Nanobody substitutions against a YciI family protein

An asparagine on a helix lies at the heart of this site on a YciI family protein from Silvimonas, within reach of all three binding loops (CDRs) of the starting nanobody. Every structure and binding effect here comes from computation rather than measurement.

Target: MRYLSVYTPDQQPQAGDVPCDEDNVRMGALIDEMVKAGVMLATDGLLPNSAADAQMHYHDGKLSVVDGPFAETKELIAGFAIIQVATKDEALYWNRRFMELAGPGRCDIRLMYDTSPMENFAAAAEAHA

Starting nanobody: QVQLQESGGGLVQSGGSLRLSCAASRNISTIFMMGWYRQAPGNQRELVASIFSGGSTLYVDSVKGRFTISRDIAENTVYLQMNSLNPEDTAVYYCKGEQKIKGGFVAYWGKGTQVTVSS

This is the structural model for those sequences.
Amino acid sequence: MRYLSVYTPDQQPQAGDVPCDEDNVRMGALIDEMVKAGVMLATDGLLPNSAADAQMHYHDGKLSVVDGPFAETKELIAGFAIIQVATKDEALYWNRRFMELAGPGRCDIRLMYDTSPMENFAAAAEAHA
Amino acid sequence: QVQLQESGGGLVQSGGSLRLSCAASRNISTIFMMGWYRQAPGNQRELVASIFSGGSTLYVDSVKGRFTISRDIAENTVYLQMNSLNPEDTAVYYCKGEQKIKGGFVAYWGKGTQVTVSS
């Protein structure tokens, strides 16, 4: 089973916030454990709210774009991971481990298709051969 | 702040090899994630490979088996060994570092190094 886990911190980084070496070492150790267990498929971070960001809306045949930074947005995604697990409980276990290091916030843990639509087409074609 | 400086780019023939270096101004074992990204003309910047502060690595499928990300903690340097290069690998390659801070993450980028693969 593949899950998309998306982390939204309660607060964005503030001026004067500094890295903690111990937190970075512990986060790296967790990721190392996940990779060795075959759980971590992909992960990356997103930059804080900026002018490089945008929202695109499409309604009633009309398209509009709102450029960042988003003055009214309270819950910006900070990072994501795609994880491979056997059960939902395993997905919750790894996300709990992550949130204990990442800090107060929310992880949206969404079940993905077993494979991508293109991979599903390829698998179906081979099964018919 | 973390400063990143790439080196090792250049012109190489198809089937050849290059090794990119990214020197960091901080102990790289305290930088949560470092990685290589690339941007070809007319394309968006894409992830190539990542290395985490614990030493584990991840690769995108298009480079797996051809590229190897590695590090030397004593030199605060991350490497990208690129083998079996083809013209589709032509791009500006960027080093990225990412650190955990209170309330999120911050990213640092190098200026990029050009890799050109001739047919």

Numbering runs sequentially along each chain, not by an antibody scheme. Substitutions are always in the nanobody, and the residues they touch belong to the target. Each candidate is built from and compared with the best design so far, initially the starting nanobody.

What comes of tyrosine in place of Phe52 and leucine in place of Lys100? In CDR2, Phe52 rests on target Ile31 and Thr43; in CDR3, Lys100 meets Asn24, Leu101 and Ala102.

Prediction: The candidate scores about level and is set aside. Tyrosine keeps the ring's contacts, while leucine trades Leu101 and Ala102 for Asp23 and Met27, perhaps an even exchange.

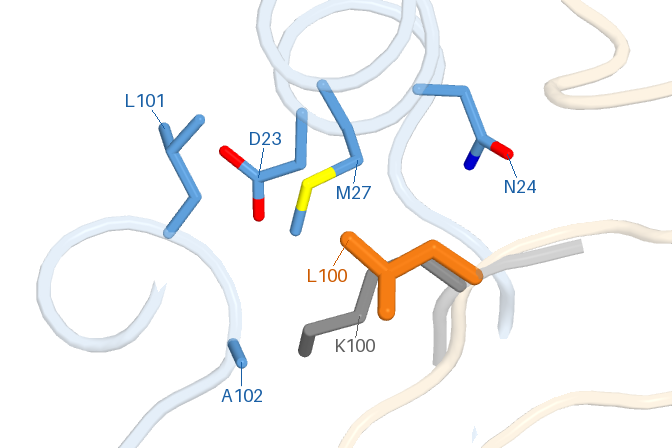
Leucine in place of Lys100 near target Asn24 and Met27, with the old side chain gray, the new one orange and target residues blue. The close-ups each come from a single predicted structure, whose polar contacts are dashed; only those that persist from model to model count as bonds in the text.

How about leucine in place of Phe32 and isoleucine in place of Phe52? Phe32, in CDR1, covers target Asn24, Met27 and Ile31, which Phe52 also touches.

Prediction: Binding is essentially unchanged, and neither is kept. Leu32 holds only Met27, while Ile52 meets Gly28 and Ile31. A new salt bridge from nanobody Arg26 to target Asp21 may compensate.

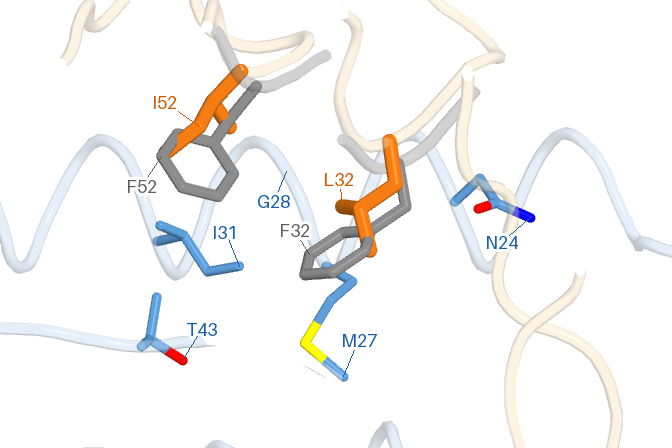
Leucine in place of Phe32 and isoleucine in place of Phe52, near target Met27 and Ile31.

What follows from leucine in place of Gly54 and tryptophan in place of Phe105? Gly54 grazes target Gly28 and Asp32; Phe105 lies against Tyr7 and Phe98.

Prediction: This candidate ranks worse. Leucine reaches Ala29 and Asp32, and tryptophan adds Ala78, but hydrogen bonds to the target backbone at Asn24 and Ala102 disappear. The bulk may displace neighboring residues.

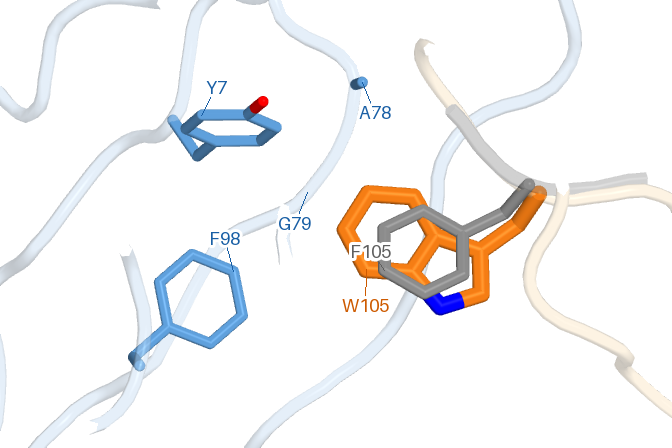
Tryptophan in place of Phe105, near target Tyr7, Ala78 and Phe98.

What about asparagine in place of Gln99, which touches target Pro19, and alanine in place of Lys100, beside Asn24, Leu101 and Ala102?

Prediction: The ranking holds steady, and both are dropped. Asn99 adds contact with Asn24. Ala100 meets Met27 and keeps its backbone hydrogen bond to Asn24, suggesting that lysine's charge is dispensable.

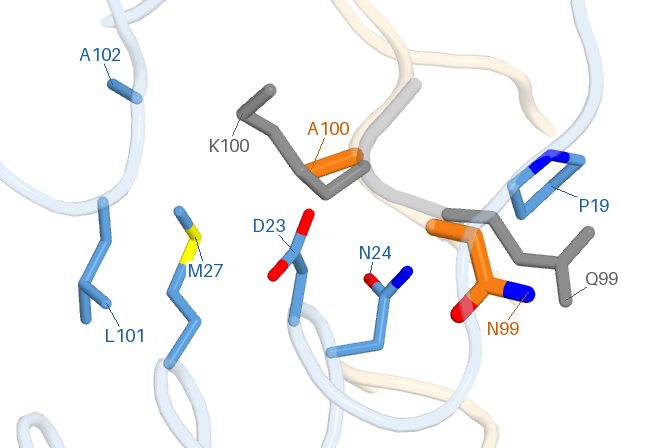
Asparagine in place of Gln99 and alanine in place of Lys100, near target Pro19 and Asn24.

How does leucine in place of both Phe52 and Ser56 fare? Phe52 touches target Ile31 and Thr43, while Ser56 hydrogen-bonds to Asp32 and touches Val35.

Prediction: It scores below the best design so far. The nanobody shifts, with Leu52 retaining only Ile31 and Leu56 only Val35. Losing the bond to Asp32 may contribute.

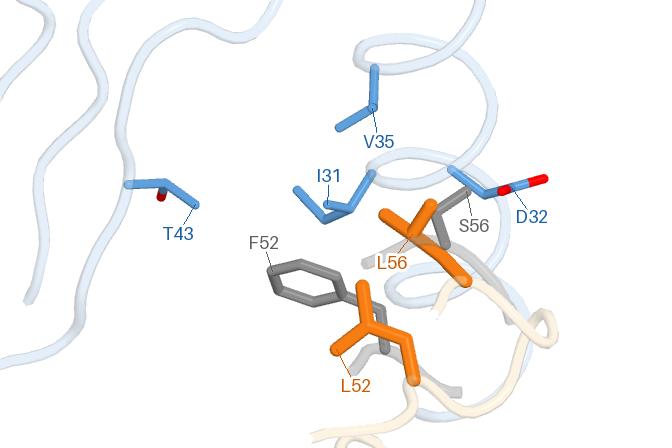
Leucine in place of Phe52 and Ser56, near target Ile31, Asp32 and Val35.

What happens with aspartate in place of both Gly54 and Glu98? Gly54 skims target Gly28 and Asp32, and Glu98 sits near the like-charged Asp44.

Prediction: The candidate ranks far worse, with no reliable placement on the target. A new negative charge near Asp32 could be repulsive, though either substitution may be responsible.

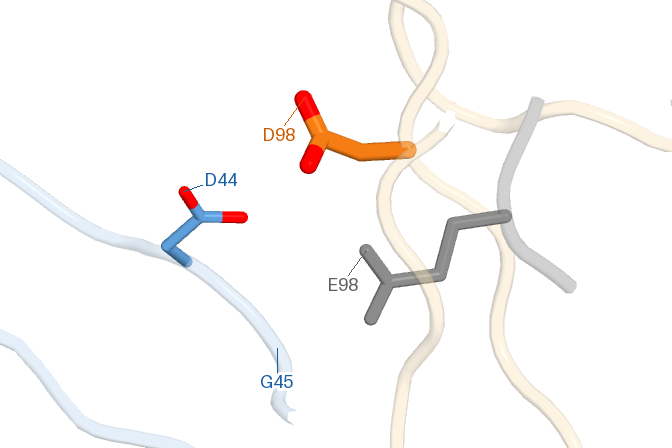
Aspartate in place of Glu98, near target Asp44 and Gly45.

And glycine in place of Ser56, with leucine in place of Lys100? The serine contacts target Asp32 and Val35; the lysine, Asn24, Leu101 and Ala102.

Prediction: The pair is expected to stabilize the complex, and both carry forward. Gly56 bonds to Asp32 through its backbone, while Leu100 lies against Asp23, Met27 and Ala102. Glycine may let CDR2 settle closer, and leucine suits the nonpolar methionine, although it brought no gain alongside Tyr52.

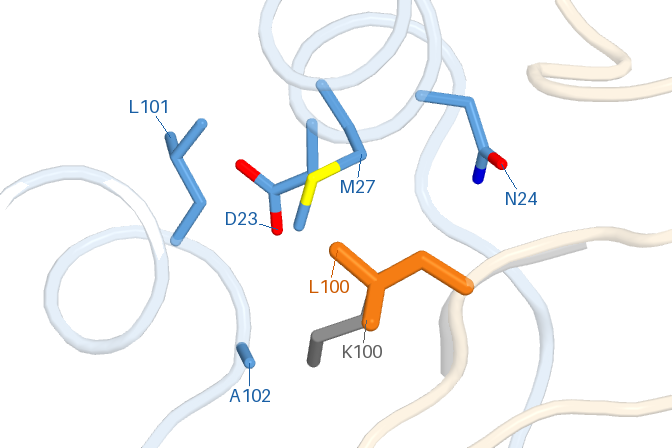
Leucine in place of Lys100, near target Asp23, Met27 and Ala102.

What of aspartate in place of Gln99 and tyrosine in place of Gly103? Gln99 now touches target Pro19 and Asn24; Gly103 only brushes Pro9, Gln11, Gln12 and Pro13.

Prediction: Together they boost modelled binding, and both stay. Asp99 hydrogen-bonds to Asn24, and Tyr103 settles against the loop that glycine brushed. Aromatic rings pack well on prolines, so both changes plausibly outweigh the lost salt bridge from nanobody Lys96 to target Asp44.

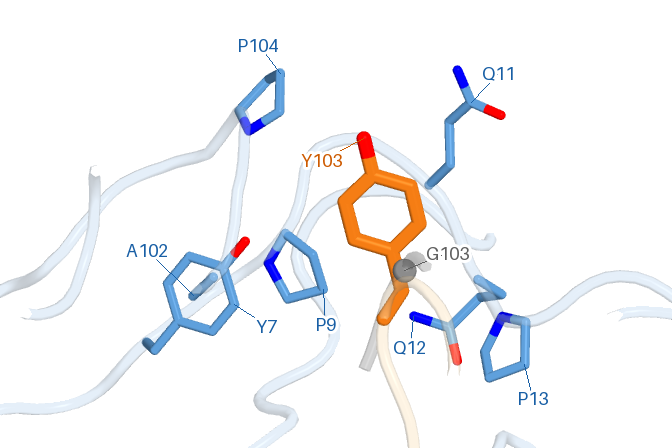
Tyrosine in place of Gly103, near target Pro9, Gln11, Gln12 and Pro13.

What results from threonine in place of Ser29, at the edge of target Val25, and tyrosine in place of Phe52, on Ile31 and Thr43?

Prediction: This scores higher and becomes the best design so far. Thr29 still only grazes Val25, and Tyr52 keeps just Ile31, so the contacts do not explain the gain.

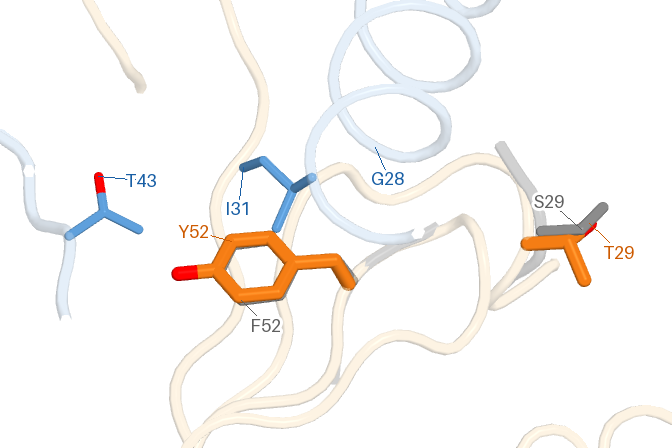
Threonine in place of Ser29 and tyrosine in place of Phe52, with target Gly28, Ile31 and Thr43.

How do arginine in place of Phe32 and threonine in place of Tyr103 fare? Phe32 covers target Asn24, Met27, Gly28 and Ile31; Tyr103 covers Pro9, Gln11, Gln12 and Pro104.

Prediction: The pair greatly destabilizes the modelled complex, leaving no trustworthy arrangement. Arginine probably suits the largely nonpolar helix face poorly, and threonine may be too short to replace the ring.

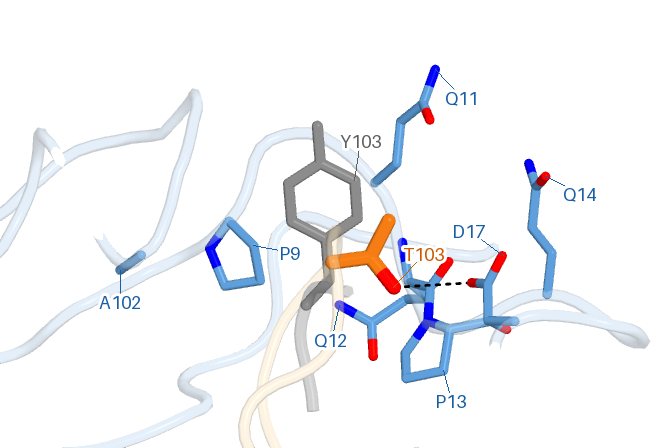
Threonine in place of Tyr103, near target Pro9, Gln11 and Gln12.

What about isoleucine in place of both Phe32, on that same helix face, and Gly54, which skirts target Gly28, Ala29 and Asp32?

Prediction: It ranks far worse, and its position is uncertain. Since leucine at 32 was tolerated in an earlier pair, crowding at 54 is a plausible cause.

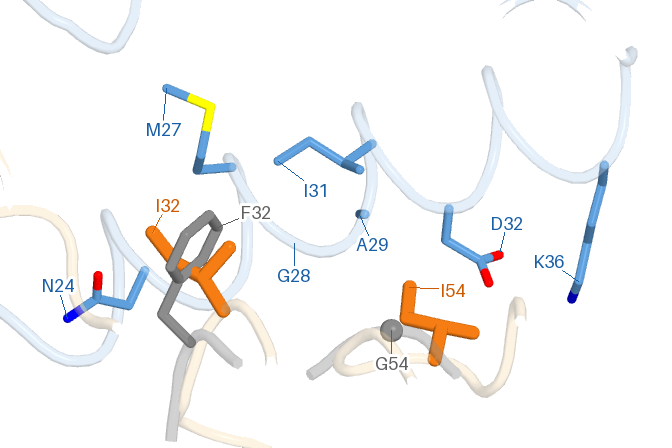
Isoleucine in place of Phe32 and Gly54, near target Met27, Gly28, Ile31 and Asp32.

What does arginine do in place of both Tyr103 and Gly104? The tyrosine lies on target Pro9, Gln11, Gln12 and Pro104, and the glycine just reaches Pro13.

Prediction: Computed binding diminishes sharply. Arg103 keeps only Pro9 and Gln11, while Arg104 leans on Pro13. Adjacent positive charges seem a poor match for this uncharged patch.

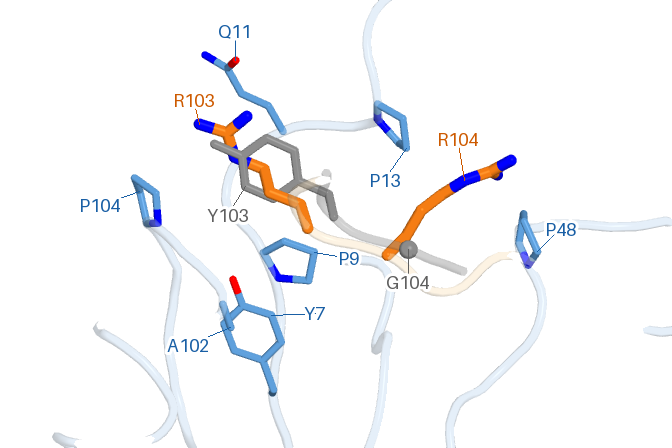
Arginine in place of Tyr103 and Gly104, near target Pro9, Gln11 and Pro13.

What comes of methionine in place of Thr29, which grazes target Val25, and arginine in place of Gly56, whose backbone bonds to Asp32?

Prediction: The candidate scores far below the best design so far and finds no dependable fit. Although arginine could pair with Asp32, its bulk may disrupt the backbone's close approach.

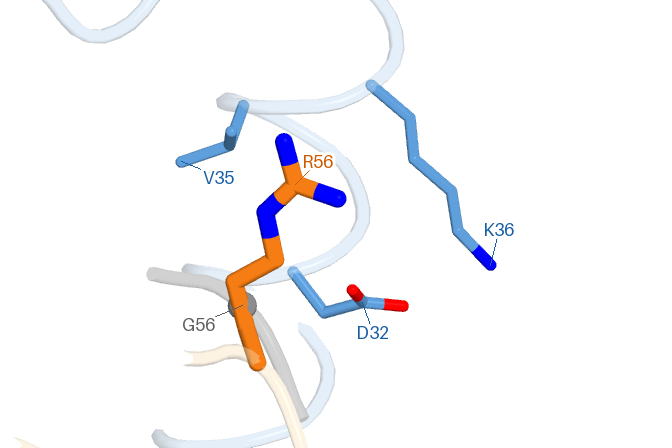
Arginine in place of Gly56, near target Asp32, Val35 and Lys36.

How about phenylalanine in place of Tyr52, on target Ile31, and valine in place of Ile101, against Pro13, Asp17, Val18 and Pro19?

Prediction: The ranking is worse. Phe52 regains Thr43, but the shorter valine loses Pro13, perhaps leaving that loop less well filled.

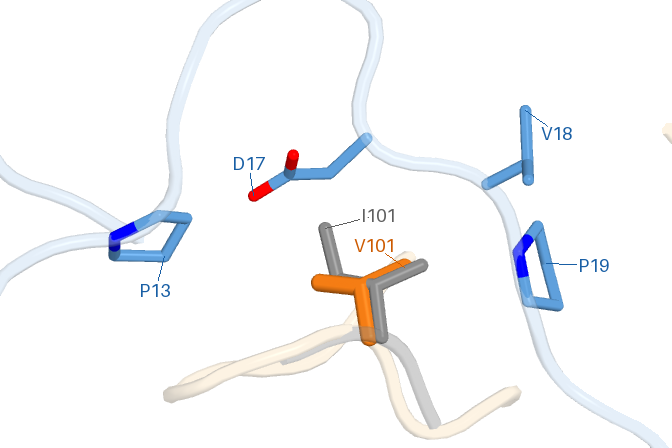
Valine in place of Ile101, near target Pro13, Asp17, Val18 and Pro19.

And phenylalanine in place of Tyr52, on target Ile31, with asparagine in place of Asp99, which touches Pro19 and bonds to Asn24?

Prediction: The complex is expected to be much less stable. Phe52 adds Thr43 and salt bridges form elsewhere, but Asn24 loses its hydrogen bonds with nanobody positions 99 and 30. Aspartate may be the better acceptor here.

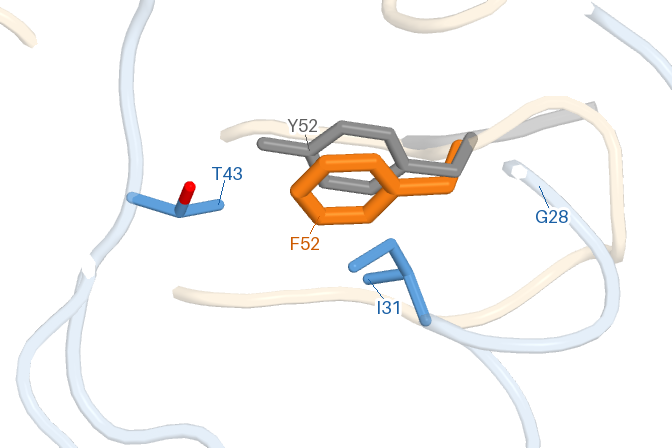
Phenylalanine in place of Tyr52, near target Gly28, Ile31 and Thr43.

What if phenylalanine in place of Tyr52, on target Ile31, accompanies asparagine in place of Ser53, which bonds to the backbone of Asn24?

Prediction: This scores far lower. Asn53 keeps the bond and Phe52 adds Thr43, so the contacts offer no explanation. Every return to Phe52 has lost ground, hinting that the hydroxyl matters, though it is never tested alone.

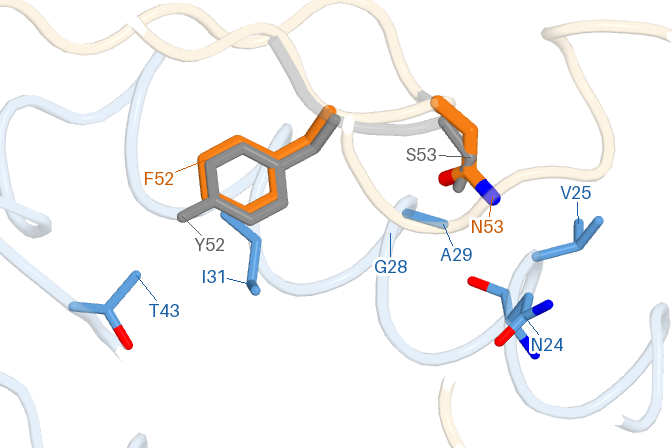
Phenylalanine in place of Tyr52 and asparagine in place of Ser53, near target Asn24 and Ile31.

What follows from valine in place of Thr30 and proline in place of Val106? Thr30 touches target Asp21 and bonds through its backbone to Asn24; Val106 has no lasting contact.

Prediction: Modelled binding diminishes. Val30 keeps those contacts and adds Val25, while Pro106 stays clear of the target. The cost may lie in the lost hydroxyl or in proline constraining CDR3.

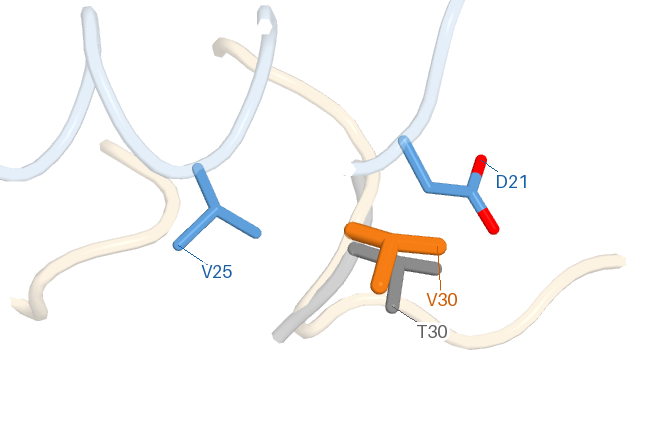
Valine in place of Thr30, near target Asp21 and Val25.

What about asparagine in place of Thr57, which brushes target Val35, and aspartate in place of Leu100, which rests on Met27 and bonds to Asn24?

Prediction: It ranks far worse. Asn57 remains peripheral, while Asp100 keeps the backbone bond but loses Met27. Its charge may also repel the target's Asp23.

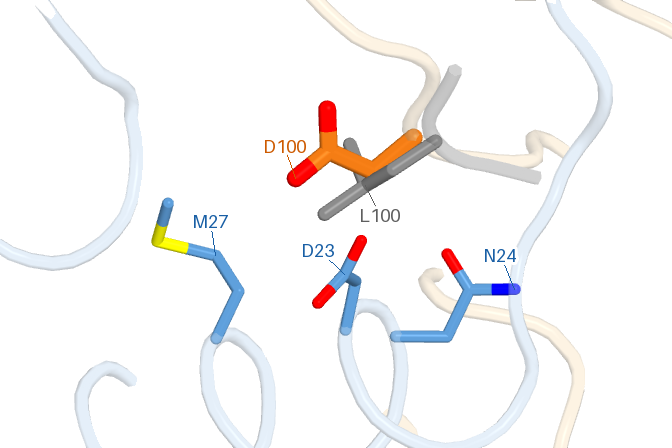
Aspartate in place of Leu100, near target Asp23, Asn24 and Met27.

The overall best design carries Thr29, Tyr52, Gly56, Asp99, Leu100 and Tyr103. It ranks far better than the start, with moderate confidence in its predicted interface.

Final nanobody: QVQLQESGGGLVQSGGSLRLSCAASRNITTIFMMGWYRQAPGNQRELVASIYSGGGTLYVDSVKGRFTISRDIAENTVYLQMNSLNPEDTAVYYCKGEDLIKYGFVAYWGKGTQVTVSS

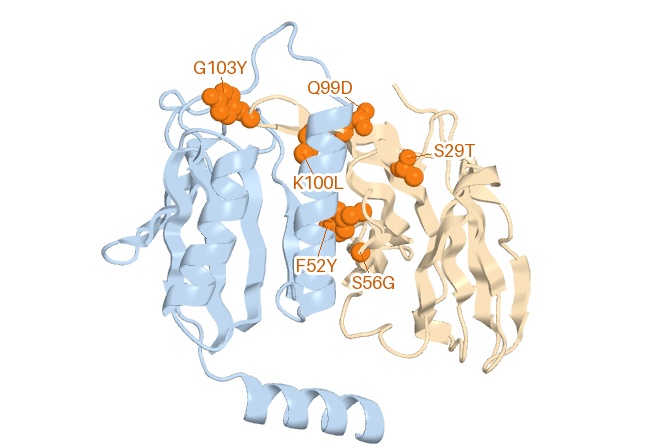
The final complex, with the target pale blue, the nanobody pale orange and side chains that differ from the start as orange spheres.

What does this target want from a binder? The predictions favor hydrogen bonds around target Asn24, supplied by nanobody Asp99, Ser53 and the backbones of Thr30 and Leu100. They favor nonpolar cover for target Met27 and Ile31, from nanobody Phe32, Leu100 and Tyr52, with Ile101 and an aromatic ring at 103 against the target's proline-rich loop. Glycines at nanobody positions 54 and 56 appear to suit the close approach to target Asp32.

The predictions disfavor bulk at those glycines, negative charge at 54 or 100, and arginine at 32, 103 or 104. Because substitutions come in pairs, each of these preferences remains an inference.